# Fitting a helical minibinder to an isochorismatase family protein

A surface built largely from loops and rich in aromatic and aliphatic side chains poses a problem of fit: a binder must cover irregular greasy patches without stranding the polar groups among them. Here that surface belongs to a bacterial isochorismatase family protein, and the binder is a 72-residue, three-helix miniprotein. All structures and binding effects are computed rather than measured, and could be mistaken.

Target: MNTNDEYTLVVIDMQPLFTADSTTINNVAREVRLARQRQNKIIFLWIPYFSAFQAELFAGTYPAILNAVHGYNPNNWNETTKLIQDGSHEVIQTCTKKHFQSKRFRLCGVNTDMCVLDTVKGLLAIPTVEAVAVVKDACRTTNSKTDNTKVWQLFPLDARLSFVEGEAAEMEFAMPNAKRSA

Starting binder: MSEKEYESIRSRLKNIAYDLMDIYKNYPEEAEKFLEEAEKMPPPKDYKEREKALKELEKKIEELKKEVEKLK

Predicted structure:
Amino acid sequence: MNTNDEYTLVVIDMQPLFTADSTTINNVAREVRLARQRQNKIIFLWIPYFSAFQAELFAGTYPAILNAVHGYNPNNWNETTKLIQDGSHEVIQTCTKKHFQSKRFRLCGVNTDMCVLDTVKGLLAIPTVEAVAVVKDACRTTNSKTDNTKVWQLFPLDARLSFVEGEAAEMEFAMPNAKRSA
Amino acid sequence: MSEKEYESIRSRLKNIAYDLMDIYKNYPEEAEKFLEEAEKMPPPKDYKEREKALKELEKKIEELKKEVEKLK
């Protein structure tokens, strides 16, 4: 197994409350399937606010995303709640409890300039973290008031931080396919 | 409920949720009190009750924001 393919996937706040964008939901589900295919660990972070208001708005992670771990070893994934934008504490706590590796992370989810950004900053504040990769096409900020093409300028400058394009990430994983005959 | 009405409700609750997450960071006891009060509200059954509940939550979050401002 290539150790560069070993990461803990963190899925951030993919709940009806925070997004309805089907493209983002589908791209996050893709990332879950890829992590599962690589036998990597997966953490679904979610916010448990307003549970009494209306269950459909305050549900956890979308079923369309959770379906990707149906039948996957339950010791390799966890649903974890958080109460603030920075989910890094909950990520590390889960890794410790579930024995997930906590050096290399791949992040996706919403909102790019809020919980995703803050969780990136939180993970990078941990000296033992070696790599944080953000999957750009599996992140979004809602309602188009924030420019999704320029939002990446908000992220810190850190040698451990990288950004992957969705097609580039798939092409990197699928490079063995490029040697196959048509 | 129309898709436009659904998106409006979701957007407004999302904004309240982000304000609450900010307050939780430094004022967890005040944020917990807000959630306890919100939990006491009866679950809304239709558009009219949802709008009323949302307006009450928006009022309460603005009051909470003012309260924590005094604590800074």

Each mutant is made from the running best, initially the starting binder, and compared with it. Edits always refer to binder residues.

## Leu20→Tyr + Asp22→Tyr

This pair, compared with the running best, is predicted to reduce affinity sharply. On the first helix, binder Leu20 rests against target Tyr49, while Asp22 hydrogen-bonds to target Gln85. The mutant has no reliable pose, so crowding by the new rings and loss of the carboxylate are both possible causes.

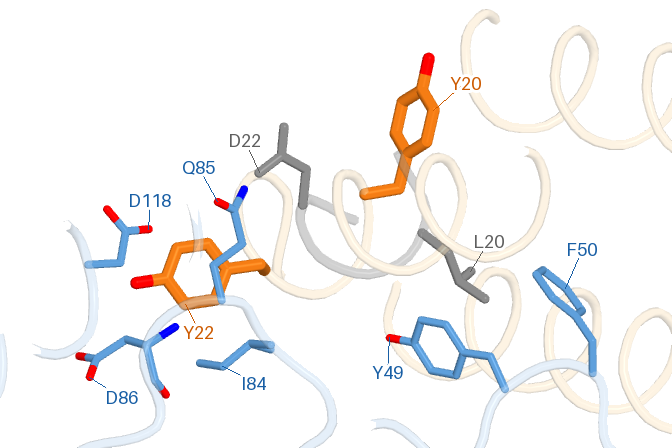
Leu20→Tyr + Asp22→Tyr overlaid on the earlier pose near target Tyr49 and Gln85, with old side chains gray, new ones orange and target residues blue. In every panel, a dashed line is a polar contact in that particular model; the text follows the consensus of the predictions, so the two can differ.

## Met21→Tyr

Under Met21→Tyr, the modelled interface becomes much weaker. Binder Met21 nestles among target Phe18, Ile47, Tyr49, Ile84, Gln85 and Cys115. With tyrosine, no dependable pose emerges, suggesting that a rigid ring cannot follow a hollow that flexible methionine fills.

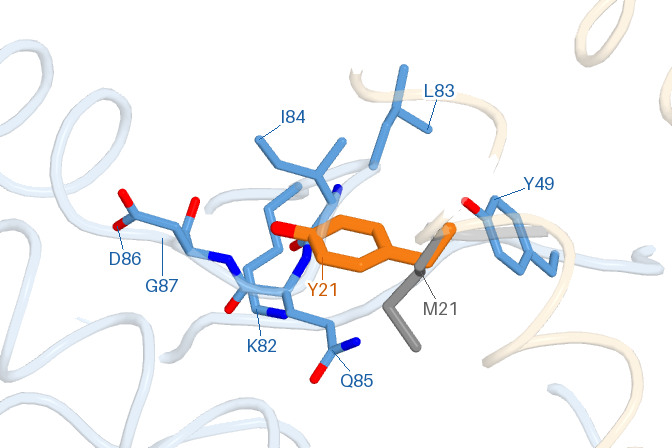
Met21→Tyr overlaid on the earlier pose, beside target Tyr49, Ile84 and Gln85.

## Tyr18→Phe + Leu20→Glu

For this mutant, we'd expect binding far weaker than the running best's. Binder Tyr18 lies against target Phe18, Gln85, Met114 and Cys115 and hydrogen-bonds to Asn111. Phenylalanine lacks its hydroxyl, while binder Glu20 puts charge where leucine met target Tyr49. Either could be responsible, and the placement is too uncertain to say.

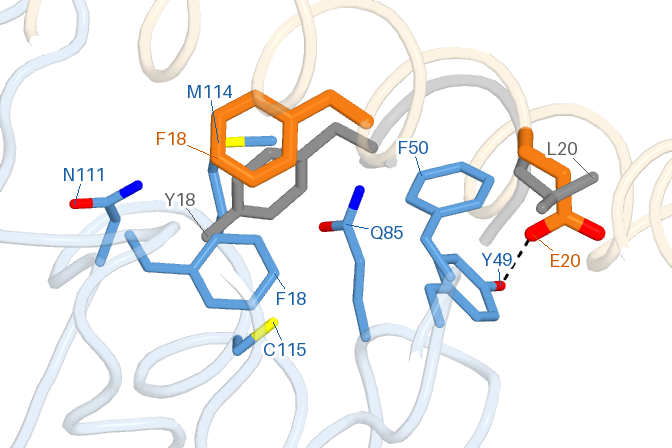
Tyr18→Phe + Leu20→Glu near target Phe18, Tyr49 and Asn111.

## Leu20→Val + Met21→Tyr

These edits are predicted to cut affinity severely. The binder shifts: its Tyr21 meets target Leu57, away from methionine's hollow, and its Val20 has no lasting partner. Binder Arg10, Ala17 and Tyr18 also lose contacts. Shortening the neighbouring side chain does not rescue tyrosine.

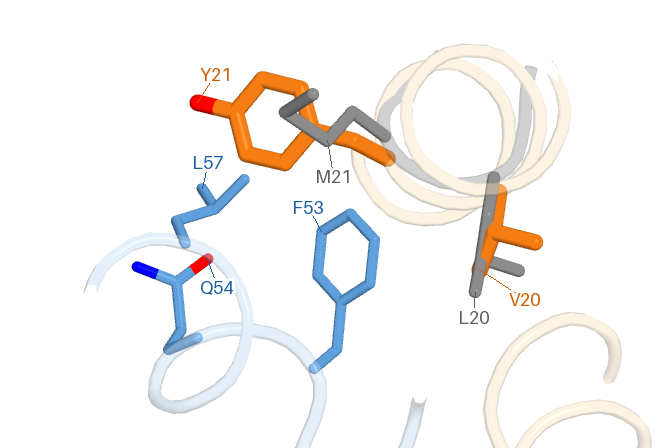
Leu20→Val + Met21→Tyr near target Phe53 and Leu57, with the old binder overlaid on the new pose.

## Arg10→Phe + Ala17→Pro

With these edits, the computed interface weakens greatly. Binder Arg10 lies along target Leu17 and Leu57, and binder Ala17 sits against target Phe18 and Tyr49. No trustworthy pose remains. Proline, lacking an amide hydrogen, could disrupt the helix, though the arginine's removal may also matter.

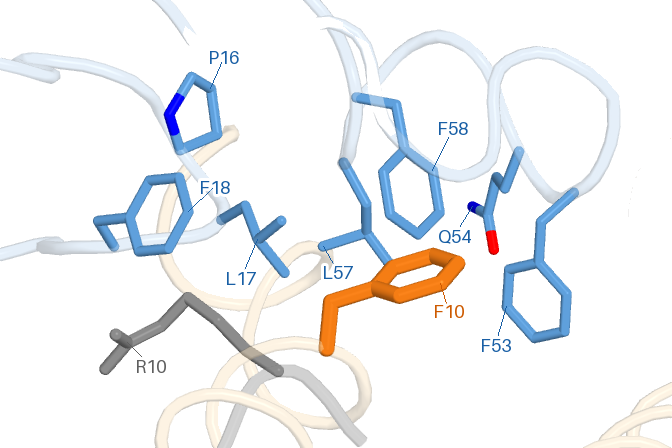
Arg10→Phe overlaid on the earlier pose, near target Leu17 and Leu57.

## Asn26→Asp

For Asn26→Asp, we'd expect stronger binding than the running best's. Neither side chain at this first-helix position holds a contact with the target, so contacts do not explain the gain. The edit is carried forward.

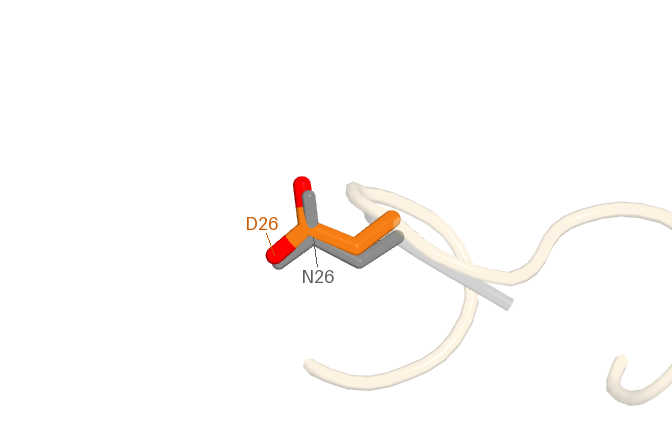
Asn26→Asp, with no target residue close enough to draw.

## Lys14→Arg + Ala17→Leu

This combination is predicted to lower affinity greatly. Binder Lys14 leans on target Phe18 and hydrogen-bonds to Thr142. Arginine keeps the charge but broadens the tip, while leucine demands more room than alanine against target Phe18 and Tyr49. Without a credible pose, crowding is only a plausible explanation.

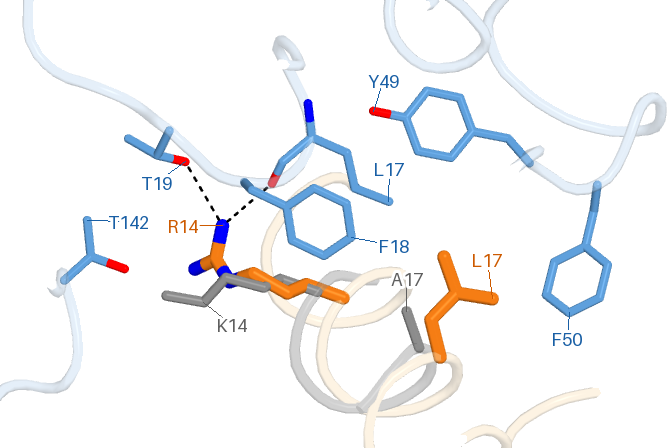
Lys14→Arg + Ala17→Leu near target Phe18, Tyr49 and Thr142.

## Tyr6→Phe + Met21→Leu

Under these edits, the predicted interface becomes far weaker. Binder Phe6 keeps tyrosine's contact with target Leu57 and adds Glu56. Binder Leu21 gains target Leu83 but loses Phe18 and Cys115. Branched leucine may lack methionine's reach, which would make shape as important as hydrophobicity, though neither edit is isolated.

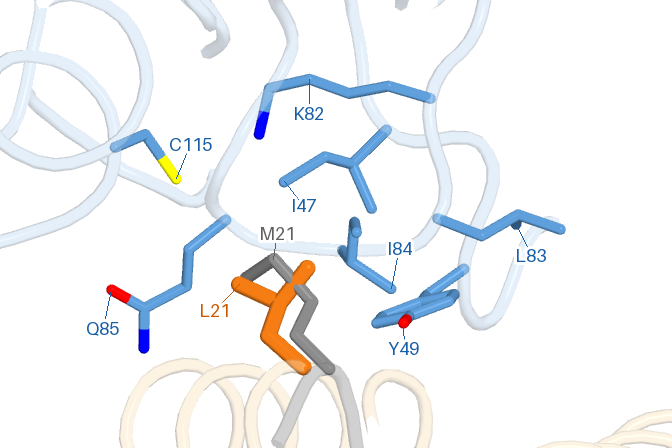
Met21→Leu among target Ile47, Tyr49, Leu83 and Cys115.

## Ala17→Phe + Leu20→Trp

Here we'd expect binding well below the running best's. Binder Phe17 touches target Leu17, Tyr49 and Phe50 but loses Phe18. Binder Trp20 gives up target Tyr49 and Phe50 and only grazes Leu83. Binder Met21 also loses target Phe18 and Tyr49, as though the added bulk props the helix away.

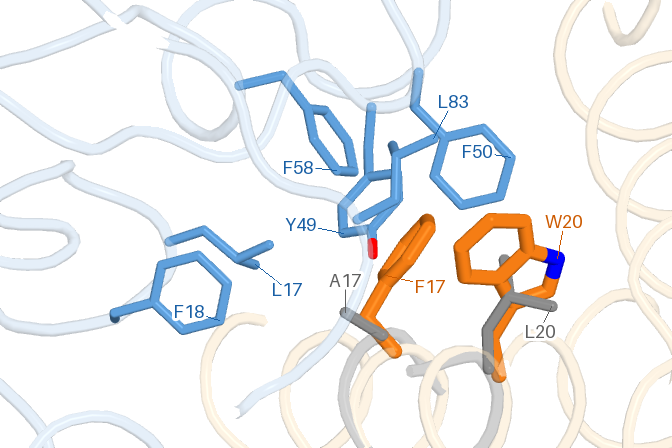
Ala17→Phe + Leu20→Trp near target Phe18, Tyr49, Phe50 and Leu83.

## Ile61→Leu

Ile61→Leu is predicted to preserve affinity. Neither isomer at this third-helix position keeps a target contact, consistent with a neutral exchange. The running best stays unchanged.

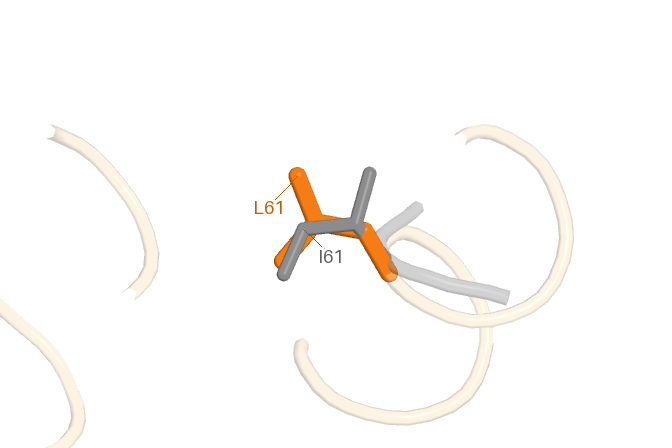
Ile61→Leu, with no target residue within drawing range.

## Arg10→Leu

Under Arg10→Leu, the modelled interface becomes weaker. In the running best, binder Arg10 lies across target Leu17 and Leu57 and hydrogen-bonds to the backbone of Pro16. Leucine retains only target Leu57. Arginine probably suits this spot because its long stem covers hydrophobic surface while its tip reaches a carbonyl.

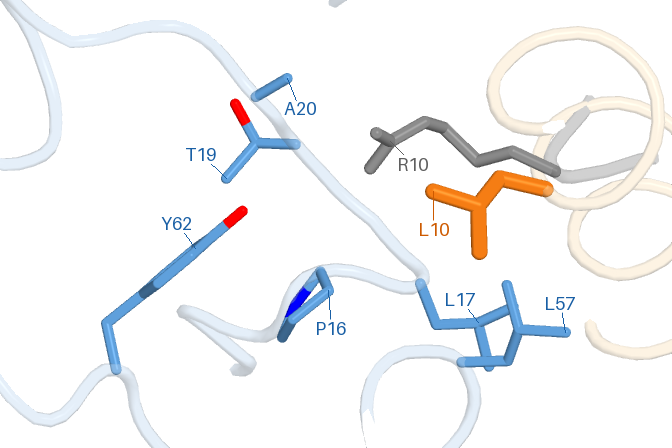
Arg10→Leu near target Pro16, Leu17 and Leu57.

## Tyr18→Asp

For Tyr18→Asp, we'd expect weaker binding than the running best's. Binder Tyr18's packing on target Phe18, Gln85 and Met114 disappears, along with its hydrogen bond to Asn111, and the binder adopts another pose. A short carboxylate apparently replaces neither the ring nor its hydroxyl.

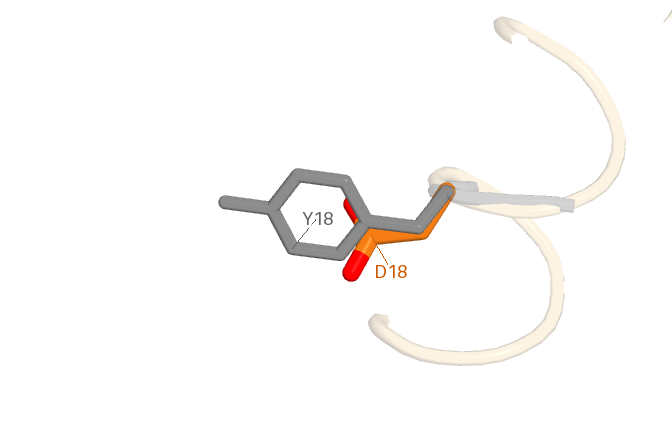
Tyr18→Asp, with the old binder overlaid on the new pose and no target residue close enough to draw.

## Pro43→Thr

This edit is predicted to leave affinity about the same. Binder Pro43, in the loop before the third helix, merely brushes target Ala52, and so does threonine. So light a contact seems to tolerate either. The edit is not kept.

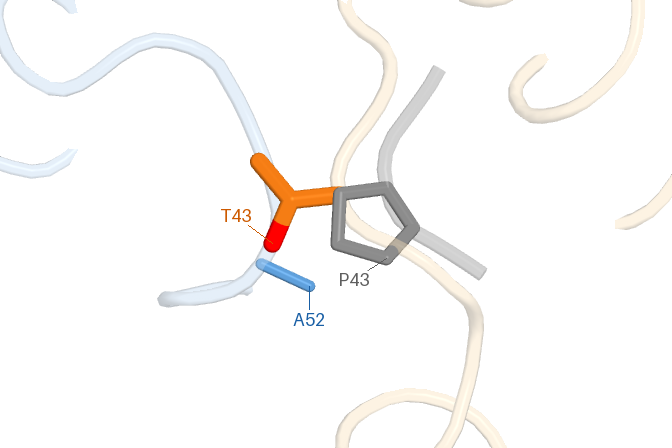
Pro43→Thr beside target Ala52.

## Pro43→Ala + Glu67→Lys

With this pair, the computed interface becomes stronger. Binder Ala43 still just brushes target Ala52, and the charge reversal on the third helix involves no lasting target contact. Binder Glu39 even loses its hydrogen bond to target Ser51. The contacts leave the gain unexplained, and both edits are carried forward.

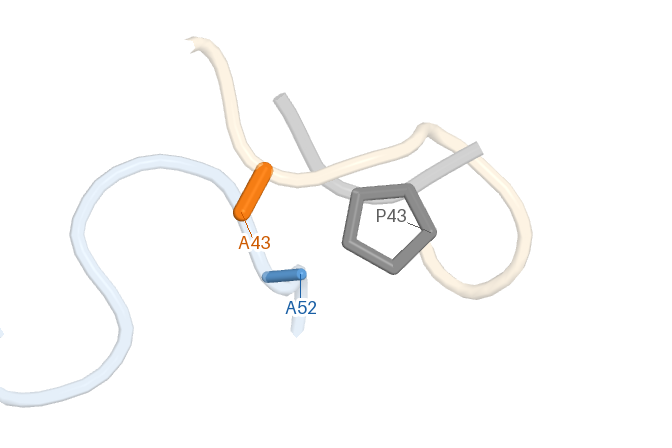
Pro43→Ala beside target Ala52.

## Arg10→Leu + Ala43→Thr

For this mutant, we'd expect binding much weaker than the running best's. Binder Leu10 keeps target Leu57 but forfeits Pro16, Leu17 and Ala20, while binder Thr43 only skims target Ala52. A new salt bridge from binder Arg50 to target Glu56 does not compensate, and binder Asp22 loses its hydrogen bond to target Gln85. The earlier single edits suggest that losing Arg10 contributes.

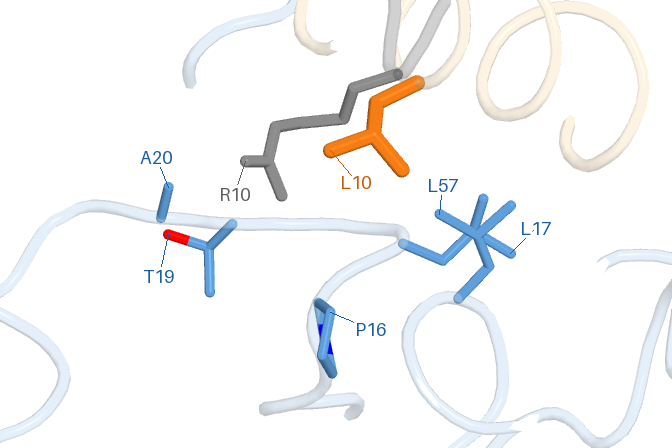
Arg10→Leu near target Pro16, Leu17, Ala20 and Leu57.

## Asp22→Ser + Ala43→Ser

These two serines are predicted to reduce affinity. Binder Ser22 loses aspartate's hydrogen bond to target Gln85, while binder Ser43 gains one to the backbone of target Ala52. The bond lost may be worth more than the one gained, although the edits are not separated.

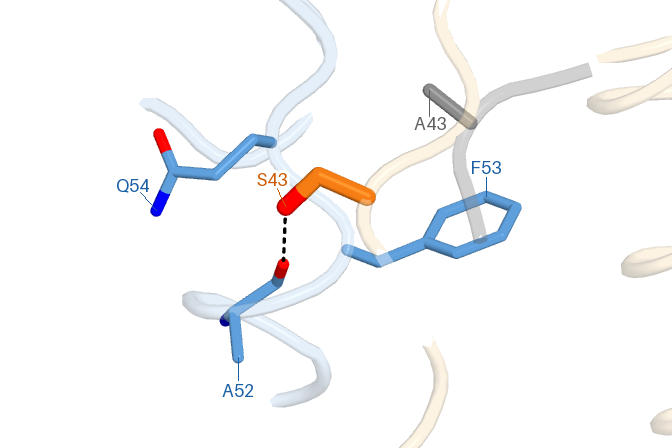
Ala43→Ser near target Ala52 and Phe53.

## Leu13→Val + Ala43→Gln

Under these edits, the predicted interface is neither stronger nor weaker. On the first helix, binder Val13 keeps target Phe58 and adds Leu17 and Phe50. Binder Gln43 rests on target Phe53 and hydrogen-bonds to its backbone, but binder Pro44 and Ala53 lose that residue. Gains and losses may cancel, and neither edit is kept.

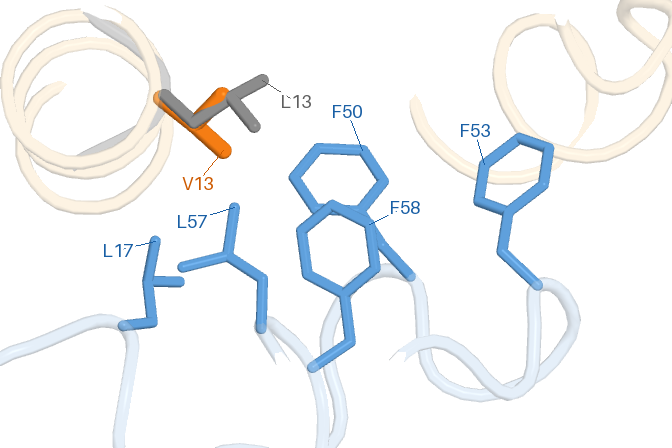
Leu13→Val among target Leu17, Phe50 and Phe58.

## Arg50→Tyr + Ile61→Leu

For this pair, we'd expect stronger binding than the running best's. On the third helix, binder Arg50 lies against target Phe53, whereas Tyr50 meets target Phe58, plausibly a favorable pairing of rings. Binder Leu35, Glu39 and Ala43 gain target Phe50, Ala52 and Phe53 respectively, while binder Tyr6 and Ala53 lose contacts. Binder Leu61 stays clear of the target and was neutral alone, which points to the tyrosine, although that test used an earlier design. Both edits are carried forward.

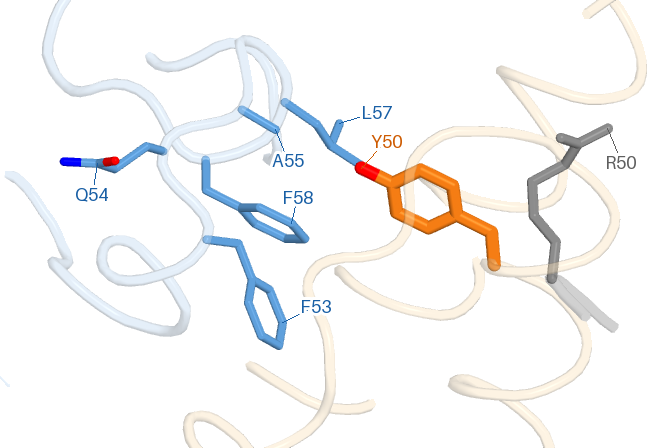
Arg50→Tyr near target Phe53 and Phe58.

## The final design

The best design overall carries Asn26→Asp + Pro43→Ala + Arg50→Tyr + Ile61→Leu + Glu67→Lys. It is predicted to bind far better than the starting binder, through a confidently modelled interface.

Final binder: MSEKEYESIRSRLKNIAYDLMDIYKDYPEEAEKFLEEAEKMPAPKDYKEYEKALKELEKKLEELKKKVEKLK

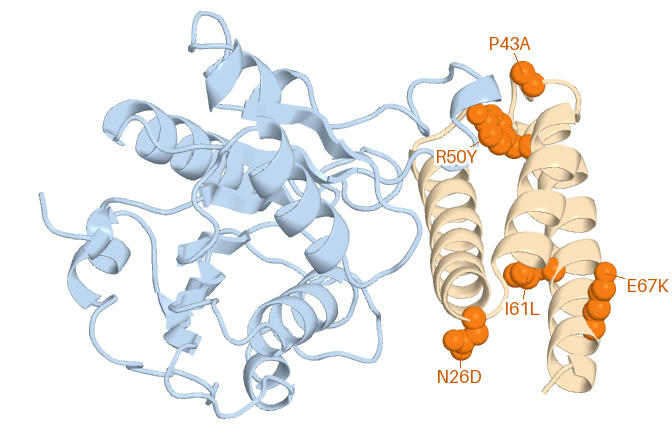
The final complex, with the target pale blue, the binder pale orange and side chains that differ from the start shown as orange spheres.

## What this target wants from a binder

The predictions favor keeping the contact face of the binder's first helix. Position 21 suits flexible methionine, reaching among target Phe18, Ile47, Tyr49, Ile84 and Cys115. Position 18 suits tyrosine, which both packs and hydrogen-bonds to target Asn111, and position 10 suits long, polar-tipped arginine beside target Leu17 and Leu57. Paired edits suggest, less firmly, keeping binder Ala17 small, Leu20 aliphatic, and Lys14 and Asp22 in reach of target Thr142 and Gln85.

The predicted gains lie outside that face: a design with tyrosine at binder position 50 against target Phe58, and changes such as Asn26→Asp that contacts do not explain. The models argue against extra bulk or proline in the middle of the first helix, and against shortening side chains that combine packing with a hydrogen bond.